# Nanobody design against ribosomal protein uL23

Target, large ribosomal subunit protein uL23: MDAKINYPVISEKAVNMIETQNKITFIVTKDATKPEVKKAVEDRYKVKVEKVNMLRDMNGRKKAIVKLTKEFKASELASKIGMI

Starting nanobody, numbered sequentially along the chain: QVQLVESGGGLVQAGDSLRLSCAASGRTSDNVRMGWFRQALGKEREFVAVIMGIFGDTYYTDSVKGRFTISRDNAKNTVYLQMNSLKPEDTAVYYCARSELSRSSSSSPGFDFEYWGQGTQVTVSS

Structure prediction before any mutation:
């Protein structure tokens, strides 16, 4: 289990961002920080992260929207982690 | 057609361990989502654990974190649930579930699973 990342979000909006914005969305722990999420994603999936945006949903769950650098396709990663 | 067969349930005492197995038969893909759910008498079925993707990422409901471990053996097309430090509150019928479809309209981690086993009873007495 990744200590800071709980699971990917597979909503229609989140999946659309994979294709259009090179972004993958995760539910993360309440204490997760942007640098921690970046490191966790890069280390586990062997990609490079350009930026991480954080927000909370209506249920209080913390979301991290992770944009990969252009050398990495979010669609390829999403397929490998079982999102699509 | 995919069929799921659970095994390993039983009657144990609080603090004991059990390992559940779920063997899948039929045509399967490598990037499936497999998980465990449970249903206590008179209650709704609840999510317990899931393993998904080629990296084997895992997720657990809060009440079992640190005590239960989901794992899989892709060569045997089998998923396991190691249940340690069992409590009476863990008493339930445990169901294995599998999602094979790559196309999904799901909007949340509680996506519908297409295939379900018949369940195995786990009873934890104090």
């Amino acid at each position: 289990m990744d200590a800071k990342i709980n699971y990917p979000v597979i909503s229609e909006k989140a999946v659309n961002m994979i294709e259009t914005q090179n972004k993958i969305t995760f539910i993360v722990t309440k204490d997760a920080t942007k640098p921690e999420v970046k490191k966790a994603v890069e280390d586990r999936y062997k990609v490079k992260v350009e930026k991480v945006n954080m927000l909370r949903d209506m249920n209080g769950r913390k979301k991290a929207i992770v944009k990969l650098t252009k050398e990495f396709k979010a669609s390829e990663l999403a397929s490998k982690i079982g999102m699509i | 057609q995919v069929q799921l067969v659970e095994s390993g349930g039983g009657l144990v005492q609080a603090g004991d361990s059990l390992r559940l197995s779920c063997a899948a038969s039929g045509r399967t893909s490598d990037n499936v989502r497999m998980g465990w759910f449970r249903q206590a008498l008179g209650k709704e079925r609840e999510f317990v654990a899931v393993i998904m993707g080629i990296f084997g990422d895992t997720y657990y409901t809060d009440s079992v974190k640190g005590r239960f471990t989901i794992s899989r053996d892709n060569a045997k097309n089998t998923v396991y649930l190691q249940m340690n430090s069992l409590k009476p509150e863990d008493t339930a019928v445990y169901y294995c579930a599998r999602s094979e479809l790559s196309r999904s309209s799901s909007s949340s981690p509680g996506f519908d699973f297409e295939y379900w086993g018949q369940g195995t009873q786990v009873t934890v007495s104090s």

All structures and outcomes described here were computed, so every statement about binding is a prediction and not a measurement.

## 1. p.Met52Trp/p.Leu101Pro

In the starting binder, Met52 of CDR2 rested against target Gly82, while Leu101 of CDR3 had no steady contact. The variant scored above the start and became the current lead. Trp52 lay against target Tyr7, Pro8 and Ile81, whereas Pro101 only grazed Gly82 and Ile84. A broad indole ring plausibly suited this nonpolar patch, although neither mutation was tested alone.

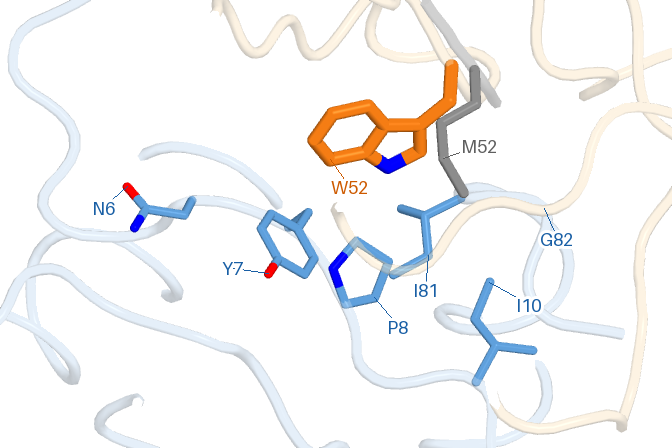
Close-up of p.Met52Trp near target Tyr7, Pro8, Ile81 and Gly82, with the old side chain gray, the new one orange and target residues blue. Here and below, any dashes link polar atoms that lie close in one sampled model; the text follows the consensus of the predictions, so the two can differ.

## 2. p.Phe55Lys

Binder Phe55, in CDR2, nestled against target Tyr45, Lys80 and Ile81, and its backbone hydrogen-bonded to Arg44. The calculation strongly disfavored the variant, leaving the lead unchanged. No binding arrangement was predicted with confidence. Lysine probably sacrificed ring packing while bringing a positive charge near Arg44 and Lys80.

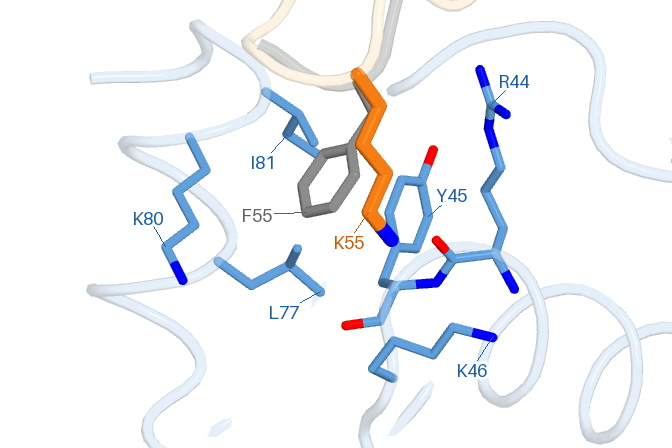
p.Phe55Lys laid onto the earlier design's pose, beside target Arg44, Tyr45, Lys80 and Ile81.

## 3. p.Pro109Gly

Pro109 in the binder's CDR3 leaned on target Tyr7. The variant scored level with the current lead and was not kept. Gly109 merely brushed Tyr7, suggesting that the proline's contact contributed little.

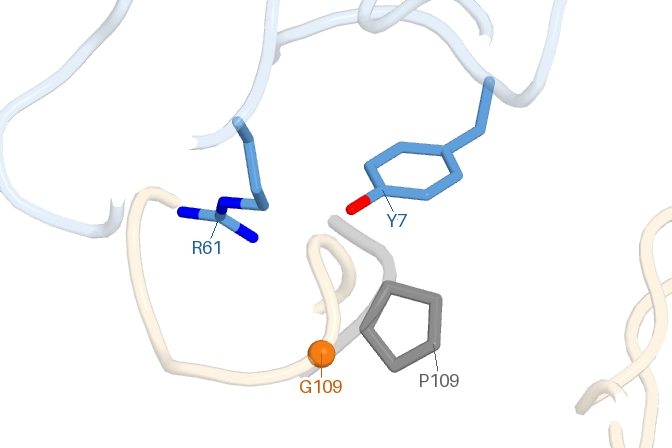
p.Pro109Gly with target Tyr7 and Arg61.

## 4. p.Asp57Met

Binder Asp57, in CDR2, formed a salt bridge with target Arg44 and both touched and hydrogen-bonded to Tyr45. This variant fell far below the current lead and was dropped. Its placement on the target was uncertain. Methionine cannot replace a carboxylate's charge or strong hydrogen bonding, which likely explains the loss.

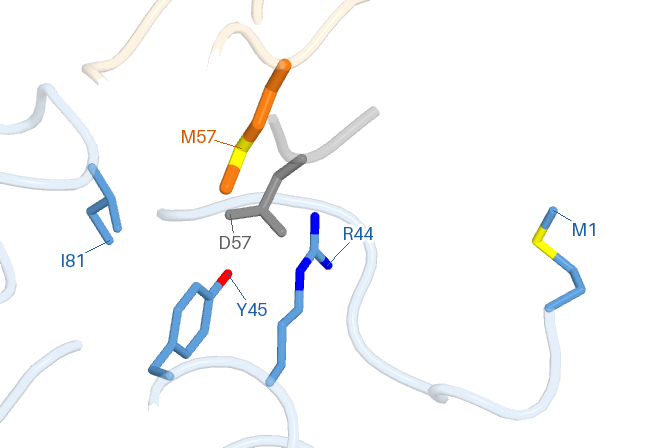
p.Asp57Met near target Met1, Arg44, Tyr45 and Ile81.

## 5. p.Tyr59Asn

Tyr59 of the binder's CDR2 lay against strand residues Asn6 and Tyr7 of the target. The mutation was heavily disfavored and was discarded. No reliable complex emerged, perhaps because a short polar side chain could not cover the strand as the ring had.

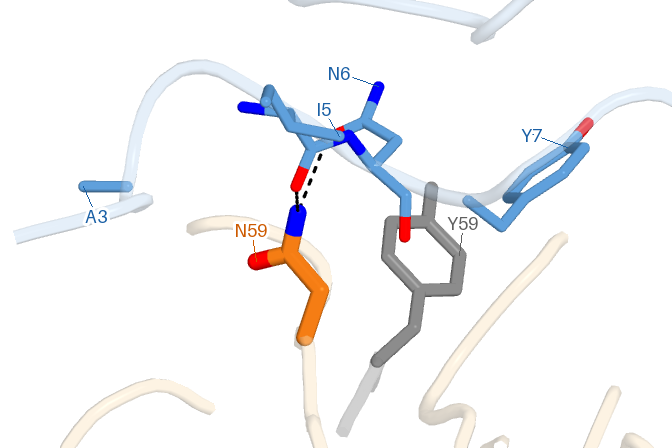
p.Tyr59Asn beside target Ala3, Ile5, Asn6 and Tyr7.

## 6. p.Asn31Leu/p.Phe111Arg

Binder Asn31 (CDR1) hydrogen-bonded to the backbone of target Ser79, and Phe111 (CDR3) contacted Tyr7. The calculation made little distinction between this variant and the current lead, which stayed. Leu31 settled against target Lys80, Arg111 found no steady partner, and binder Trp52 lost contact with Ile81. The new packing may have offset the losses, or these contacts may have mattered little.

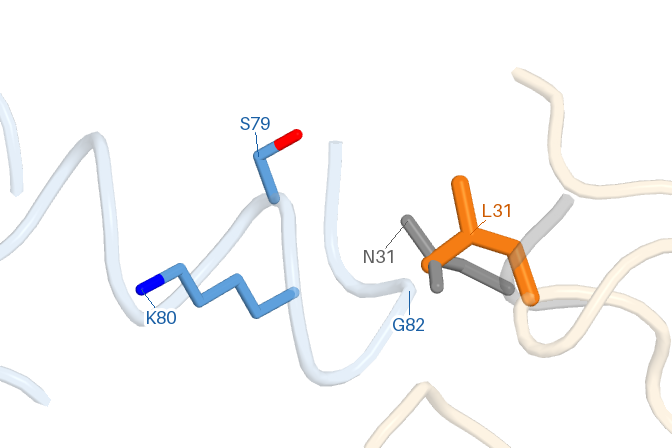
p.Asn31Leu with target Ser79, Lys80 and Gly82.

## 7. p.Ser104Leu

Ser104 in the binder's CDR3 made only glancing contact with target Ile10. The calculation favored the variant, and it became the current lead. Leu104 reached target Glu12 and Val15, while neighboring binder Ser105 gained backbone-to-backbone hydrogen bonds with Ile10 and Ser11. Even glutamate has a nonpolar stem, and leucine's packing there probably helped seat the loop for backbone pairing.

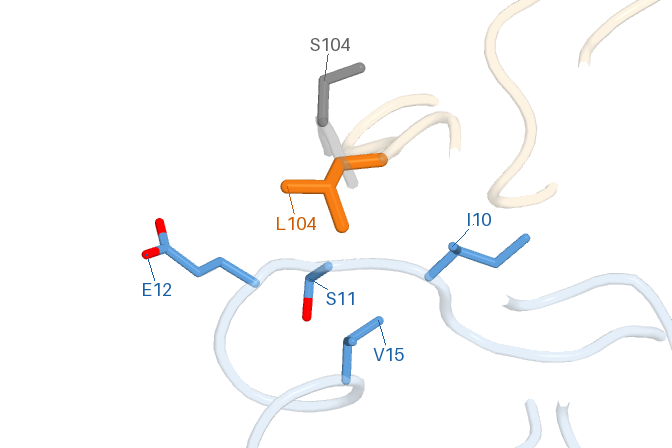
p.Ser104Leu alongside target Ile10, Ser11, Glu12 and Val15.

## 8. p.Ser29Phe/p.Pro109Gly/p.Gly110Pro

Binder Ser29 (CDR1) had no steady contact, Pro109 rested on target Tyr7, and Gly110 skimmed Tyr7, Pro8 and Ile10. Scoring above the current lead, the variant replaced it, with all three mutations carried forward.

Pro110 now lay against Tyr7, Gly109 grazed Tyr7 and Arg61, and Phe29 remained without a partner. The backbone of binder Ser107 gained hydrogen bonds to target Asn59 and Arg61, although the Leu104 contact with Val15 and the Ser105 bond to Ser11 disappeared. Shifting the proline may have reshaped CDR3 favorably. Gly109 alone had been neutral in an earlier lead, and no single mutation can be credited.

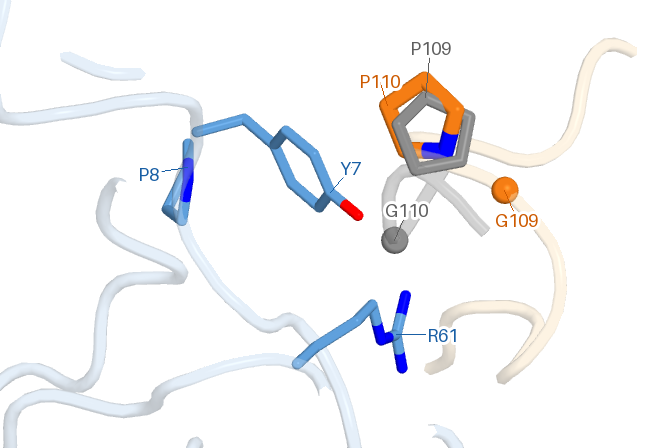
p.Pro109Gly/p.Gly110Pro near target Tyr7, Pro8 and Arg61.

## 9. p.Trp52Gly/p.Gly109Arg/p.Phe111Leu

In the current lead, Trp52 touched target Met1, Tyr7, Pro8 and Ile81, Gly109 brushed Tyr7 and Arg61, and Phe111 covered Tyr7, Pro8 and Ile10. The variant scored far lower and was set aside. It could not be placed confidently. Removing the indole likely left a gap, but the smaller Leu111 or a new positive charge near target Arg61 could also have contributed.

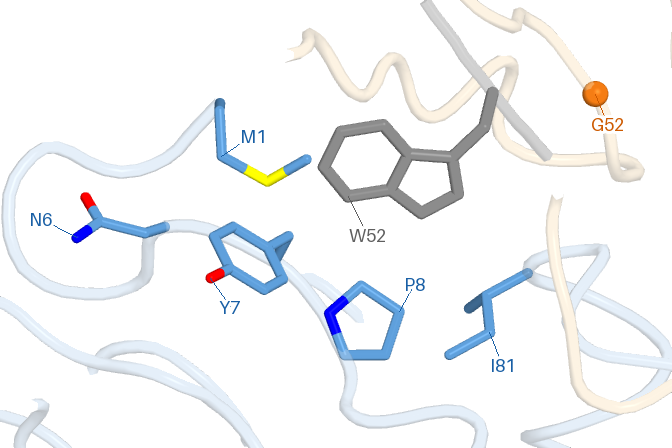
p.Trp52Gly with target Met1, Tyr7, Pro8 and Ile81.

## 10. p.Asp57Ser/p.Tyr59Met

Binder Asp57 paired with target Arg44, hydrogen-bonded to Tyr45 and lay against Met1 and Tyr45, while Tyr59 contacted Asn6 and Tyr7. The calculation put this variant well behind the current lead, which was retained. The predicted complex was unreliable. As the single mutations at these positions had suggested, the carboxylate and the ring both seemed hard to replace, though their effects were inseparable here.

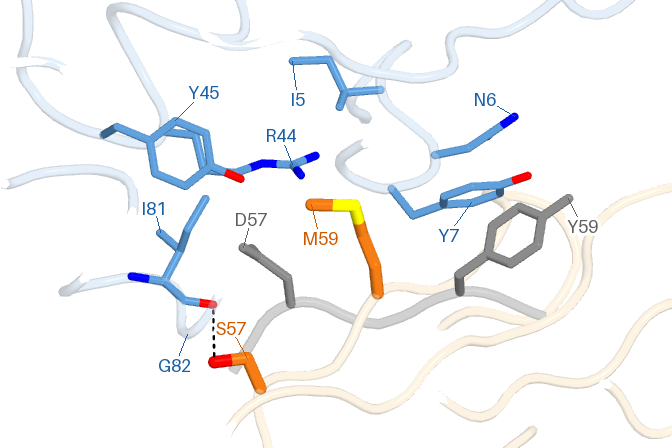
p.Asp57Ser/p.Tyr59Met beside target Asn6, Tyr7, Arg44 and Tyr45.

## 11. p.Trp52Leu/p.Ser105Phe/p.Pro110Leu

Binder Trp52 spanned the target's patch around Pro8, Ser105 paired its backbone with Ile10, and Pro110 sat against Tyr7. The combination was strongly disfavored and went no further. No dependable pose was found. Leucine may have underfilled the tryptophan's site, while the other mutations may have disturbed the shape of CDR3.

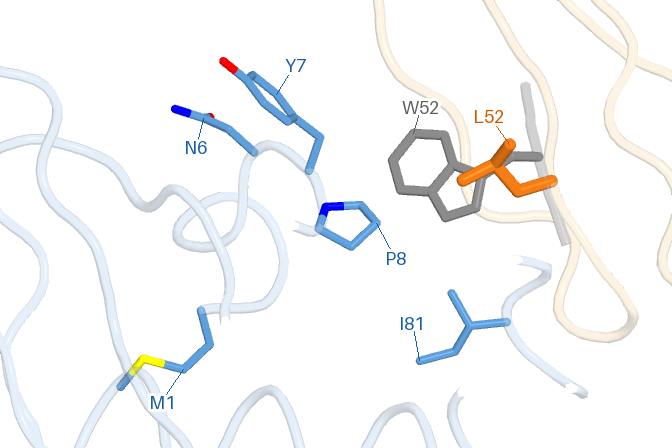
p.Trp52Leu near target Met1, Tyr7, Pro8 and Ile81.

## 12. p.Met34Asn

Met34 in the binder's CDR1 made no steady contact with the target. The variant scored about the same as the current lead and was not adopted. Asn34 also stayed clear of the target. Binder Ser107 lost its bond to target Asn59, suggesting that this bond was dispensable.

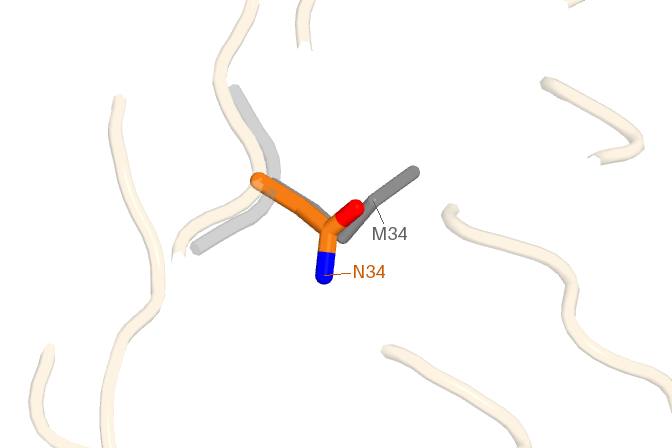
p.Met34Asn, with no target residue close enough to be drawn.

## 13. p.Ile54Gln/p.Phe55Tyr/p.Asp57Val

Binder Ile54, in CDR2, touched target Lys80 and shared a backbone hydrogen bond with it. Phe55 lay against Tyr45, Lys80 and Ile81, and Asp57 engaged Arg44 and Tyr45. The variant scored far below the current lead and was rejected. Its binding geometry was unresolved. Losing the carboxylate could have sufficed, given variant 4, so the result said little about Gln54 or Tyr55.

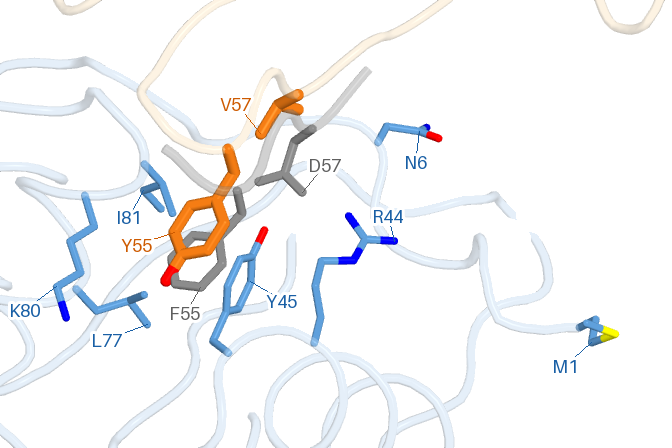
p.Phe55Tyr/p.Asp57Val among target Arg44, Tyr45, Lys80 and Ile81.

## 14. p.Ile54Val

Binder Ile54 met target Lys80 through both side chain and backbone. The calculation neither favored nor disfavored the variant, so the lead stood. Val54 preserved both interactions, suggesting that a slightly smaller branched side chain was enough.

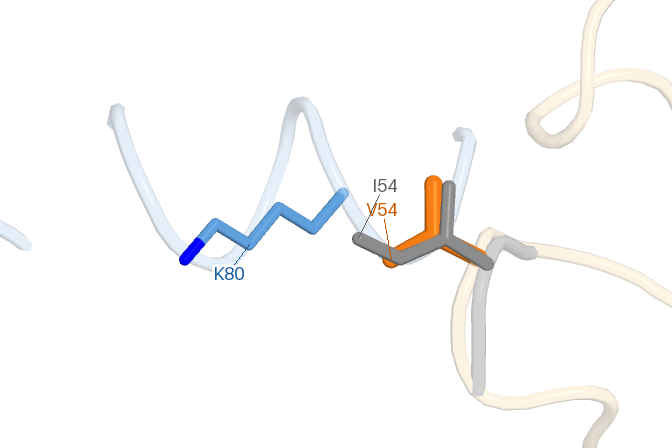
p.Ile54Val next to target Lys80.

## 15. p.Phe55Glu/p.Thr58Gln/p.Ser105Lys

Binder Phe55 sat among target Tyr45, Lys80 and Ile81, Thr58 (CDR2) grazed Met1 and Asn6, and Ser105 paired with the Ile10 backbone. This variant scored much lower than the current lead and was not kept.

Glu55 retained the backbone bond to target Arg44 but none of the ring's packing. Gln58 had no steady contact, and Lys105 only brushed Glu12, without the Ile10 bond. Binder Asp57 also lost its packing against Tyr45, and Ser107 its bond to Asn59. Together with variant 2, this suggested that position 55 needed nonpolar surface more than either charge, although the other mutations may have shared responsibility.

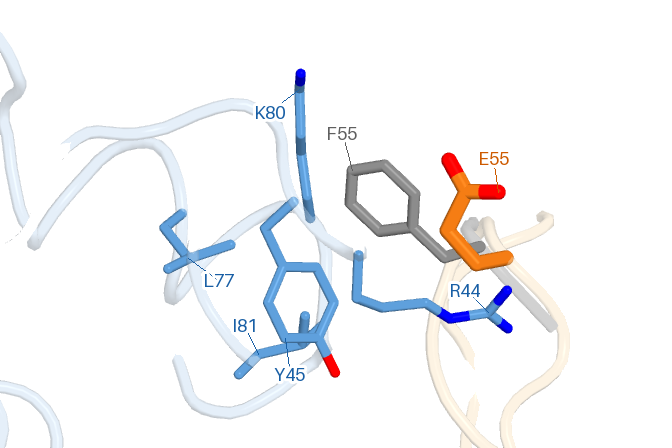
p.Phe55Glu with target Arg44, Tyr45, Lys80 and Ile81.

## 16. p.Asn31Leu/p.Phe55Ser/p.Phe111Tyr

Binder Asn31 now only skimmed target Ser79, Lys80, Gly82 and Ile84. Phe55 occupied its site beside Tyr45, and Phe111 covered Tyr7, Pro8 and Ile10. The calculation heavily disfavored the variant, and the lead was unchanged. No convincing complex was predicted. Ser55 was the likeliest cause, since Leu31 and a more drastic change at 111 had been tolerated together in an earlier lead.

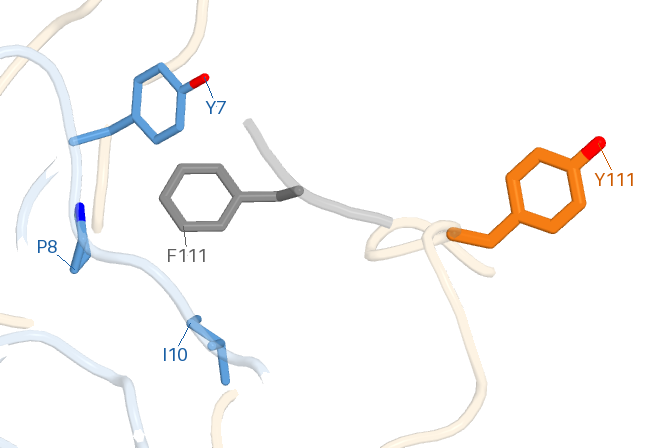
p.Phe111Tyr laid onto the earlier design's pose, near target Tyr7, Pro8 and Ile10.

## 17. p.Leu104Ser/p.Pro110Tyr

Binder Leu104 rested against target Glu12, and Pro110 against Tyr7. The variant scored below the current lead and was dropped. Tyr110 kept the Tyr7 contact and hydrogen-bonded to Arg61, but Ser104 had no steady partner. The binder's backbone bonds from Ser105 to Ile10 and from Ser107 to Asn59 and Arg61 vanished. Reversing the gain of variant 7 probably loosened the loop, and removing the proline may have added to this.

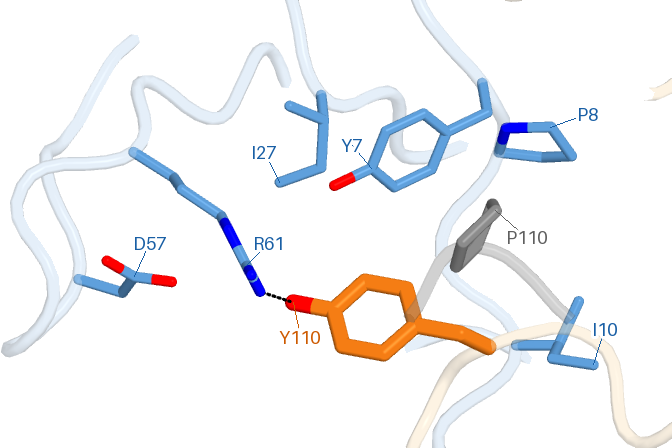
p.Pro110Tyr near target Tyr7, Pro8, Ile10 and Arg61, with the old binder laid onto the new pose.

## 18. p.Leu104Tyr

The contact of binder Leu104 was with target Glu12. This variant scored on a par with the current lead, which remained in place. Tyr104 spread across Ser11, Glu12 and Val15. The site apparently accepted either bulky side chain, with no benefit from the wider contact.

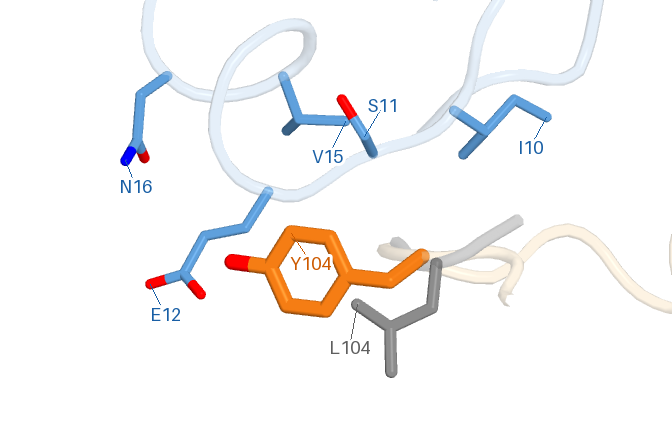
p.Leu104Tyr beside target Ser11, Glu12, Val15 and Asn16.

## 19. p.Phe55Lys/p.Phe111Met

Binder Phe55 lay against target Tyr45, Lys80 and Ile81, and Phe111 against Tyr7, Pro8 and Ile10. The variant fell far below the current lead and was discarded. Its position on the target remained uncertain. Lys55 alone had done similar damage in variant 2, so the effect of Met111 could not be judged.

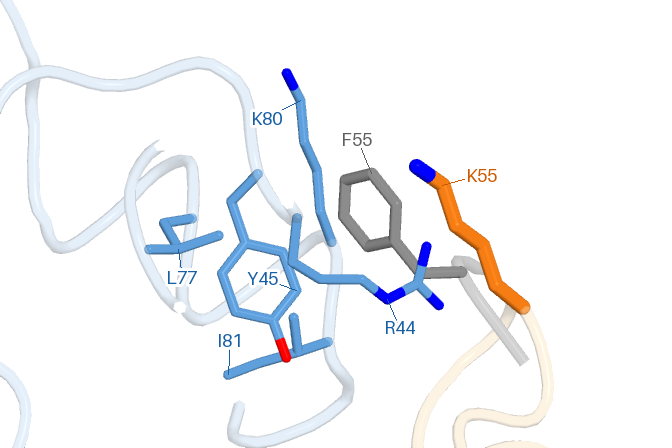
p.Phe55Lys near target Arg44, Tyr45, Lys80 and Ile81.

## What the predictions favored against uL23

The best design was variant 8, carrying p.Ser29Phe/p.Met52Trp/p.Leu101Pro/p.Ser104Leu/p.Pro109Gly/p.Gly110Pro. It scored far above the start, and its interface was predicted with moderate confidence.

Final sequence: QVQLVESGGGLVQAGDSLRLSCAASGRTFDNVRMGWFRQALGKEREFVAVIWGIFGDTYYTDSVKGRFTISRDNAKNTVYLQMNSLKPEDTAVYYCARSEPSRLSSSSGPFDFEYWGQGTQVTVSS

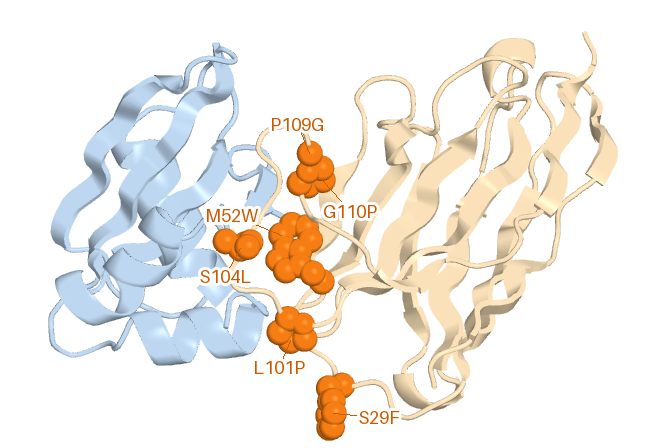
The whole final complex, with the target pale blue, the binder pale orange and side chains that differ from the start as orange spheres.

The clearest preferences lay in the binder's CDR2. The predictions favored Phe55 against the helical residues Tyr45, Lys80 and Ile81, acidic Asp57 facing Arg44 and Tyr45, and aromatic Tyr59 over Asn6 and Tyr7. Tryptophan at 52 appeared to suit the patch of target Met1, Tyr7, Pro8 and Ile81, though it was never tested alone. Isoleucine or valine served at 54. Binder Arg33 bonded to the target's Gly82 backbone but was never varied.

In CDR3, the calculation favored a bulky leucine or tyrosine at 104 beside target Glu12. The best design also placed Pro110 and Phe111 against Tyr7 and made backbone bonds from Ser105 to Ile10 and from Ser107 to Asn59 and Arg61. Positions 31, 34, 109 and 111 tolerated at least some change.

The predictions argued against charged or small polar residues at binder position 55, removing the carboxylate at 57, replacing the ring at 59, and shrinking the side chains at 52 or 104.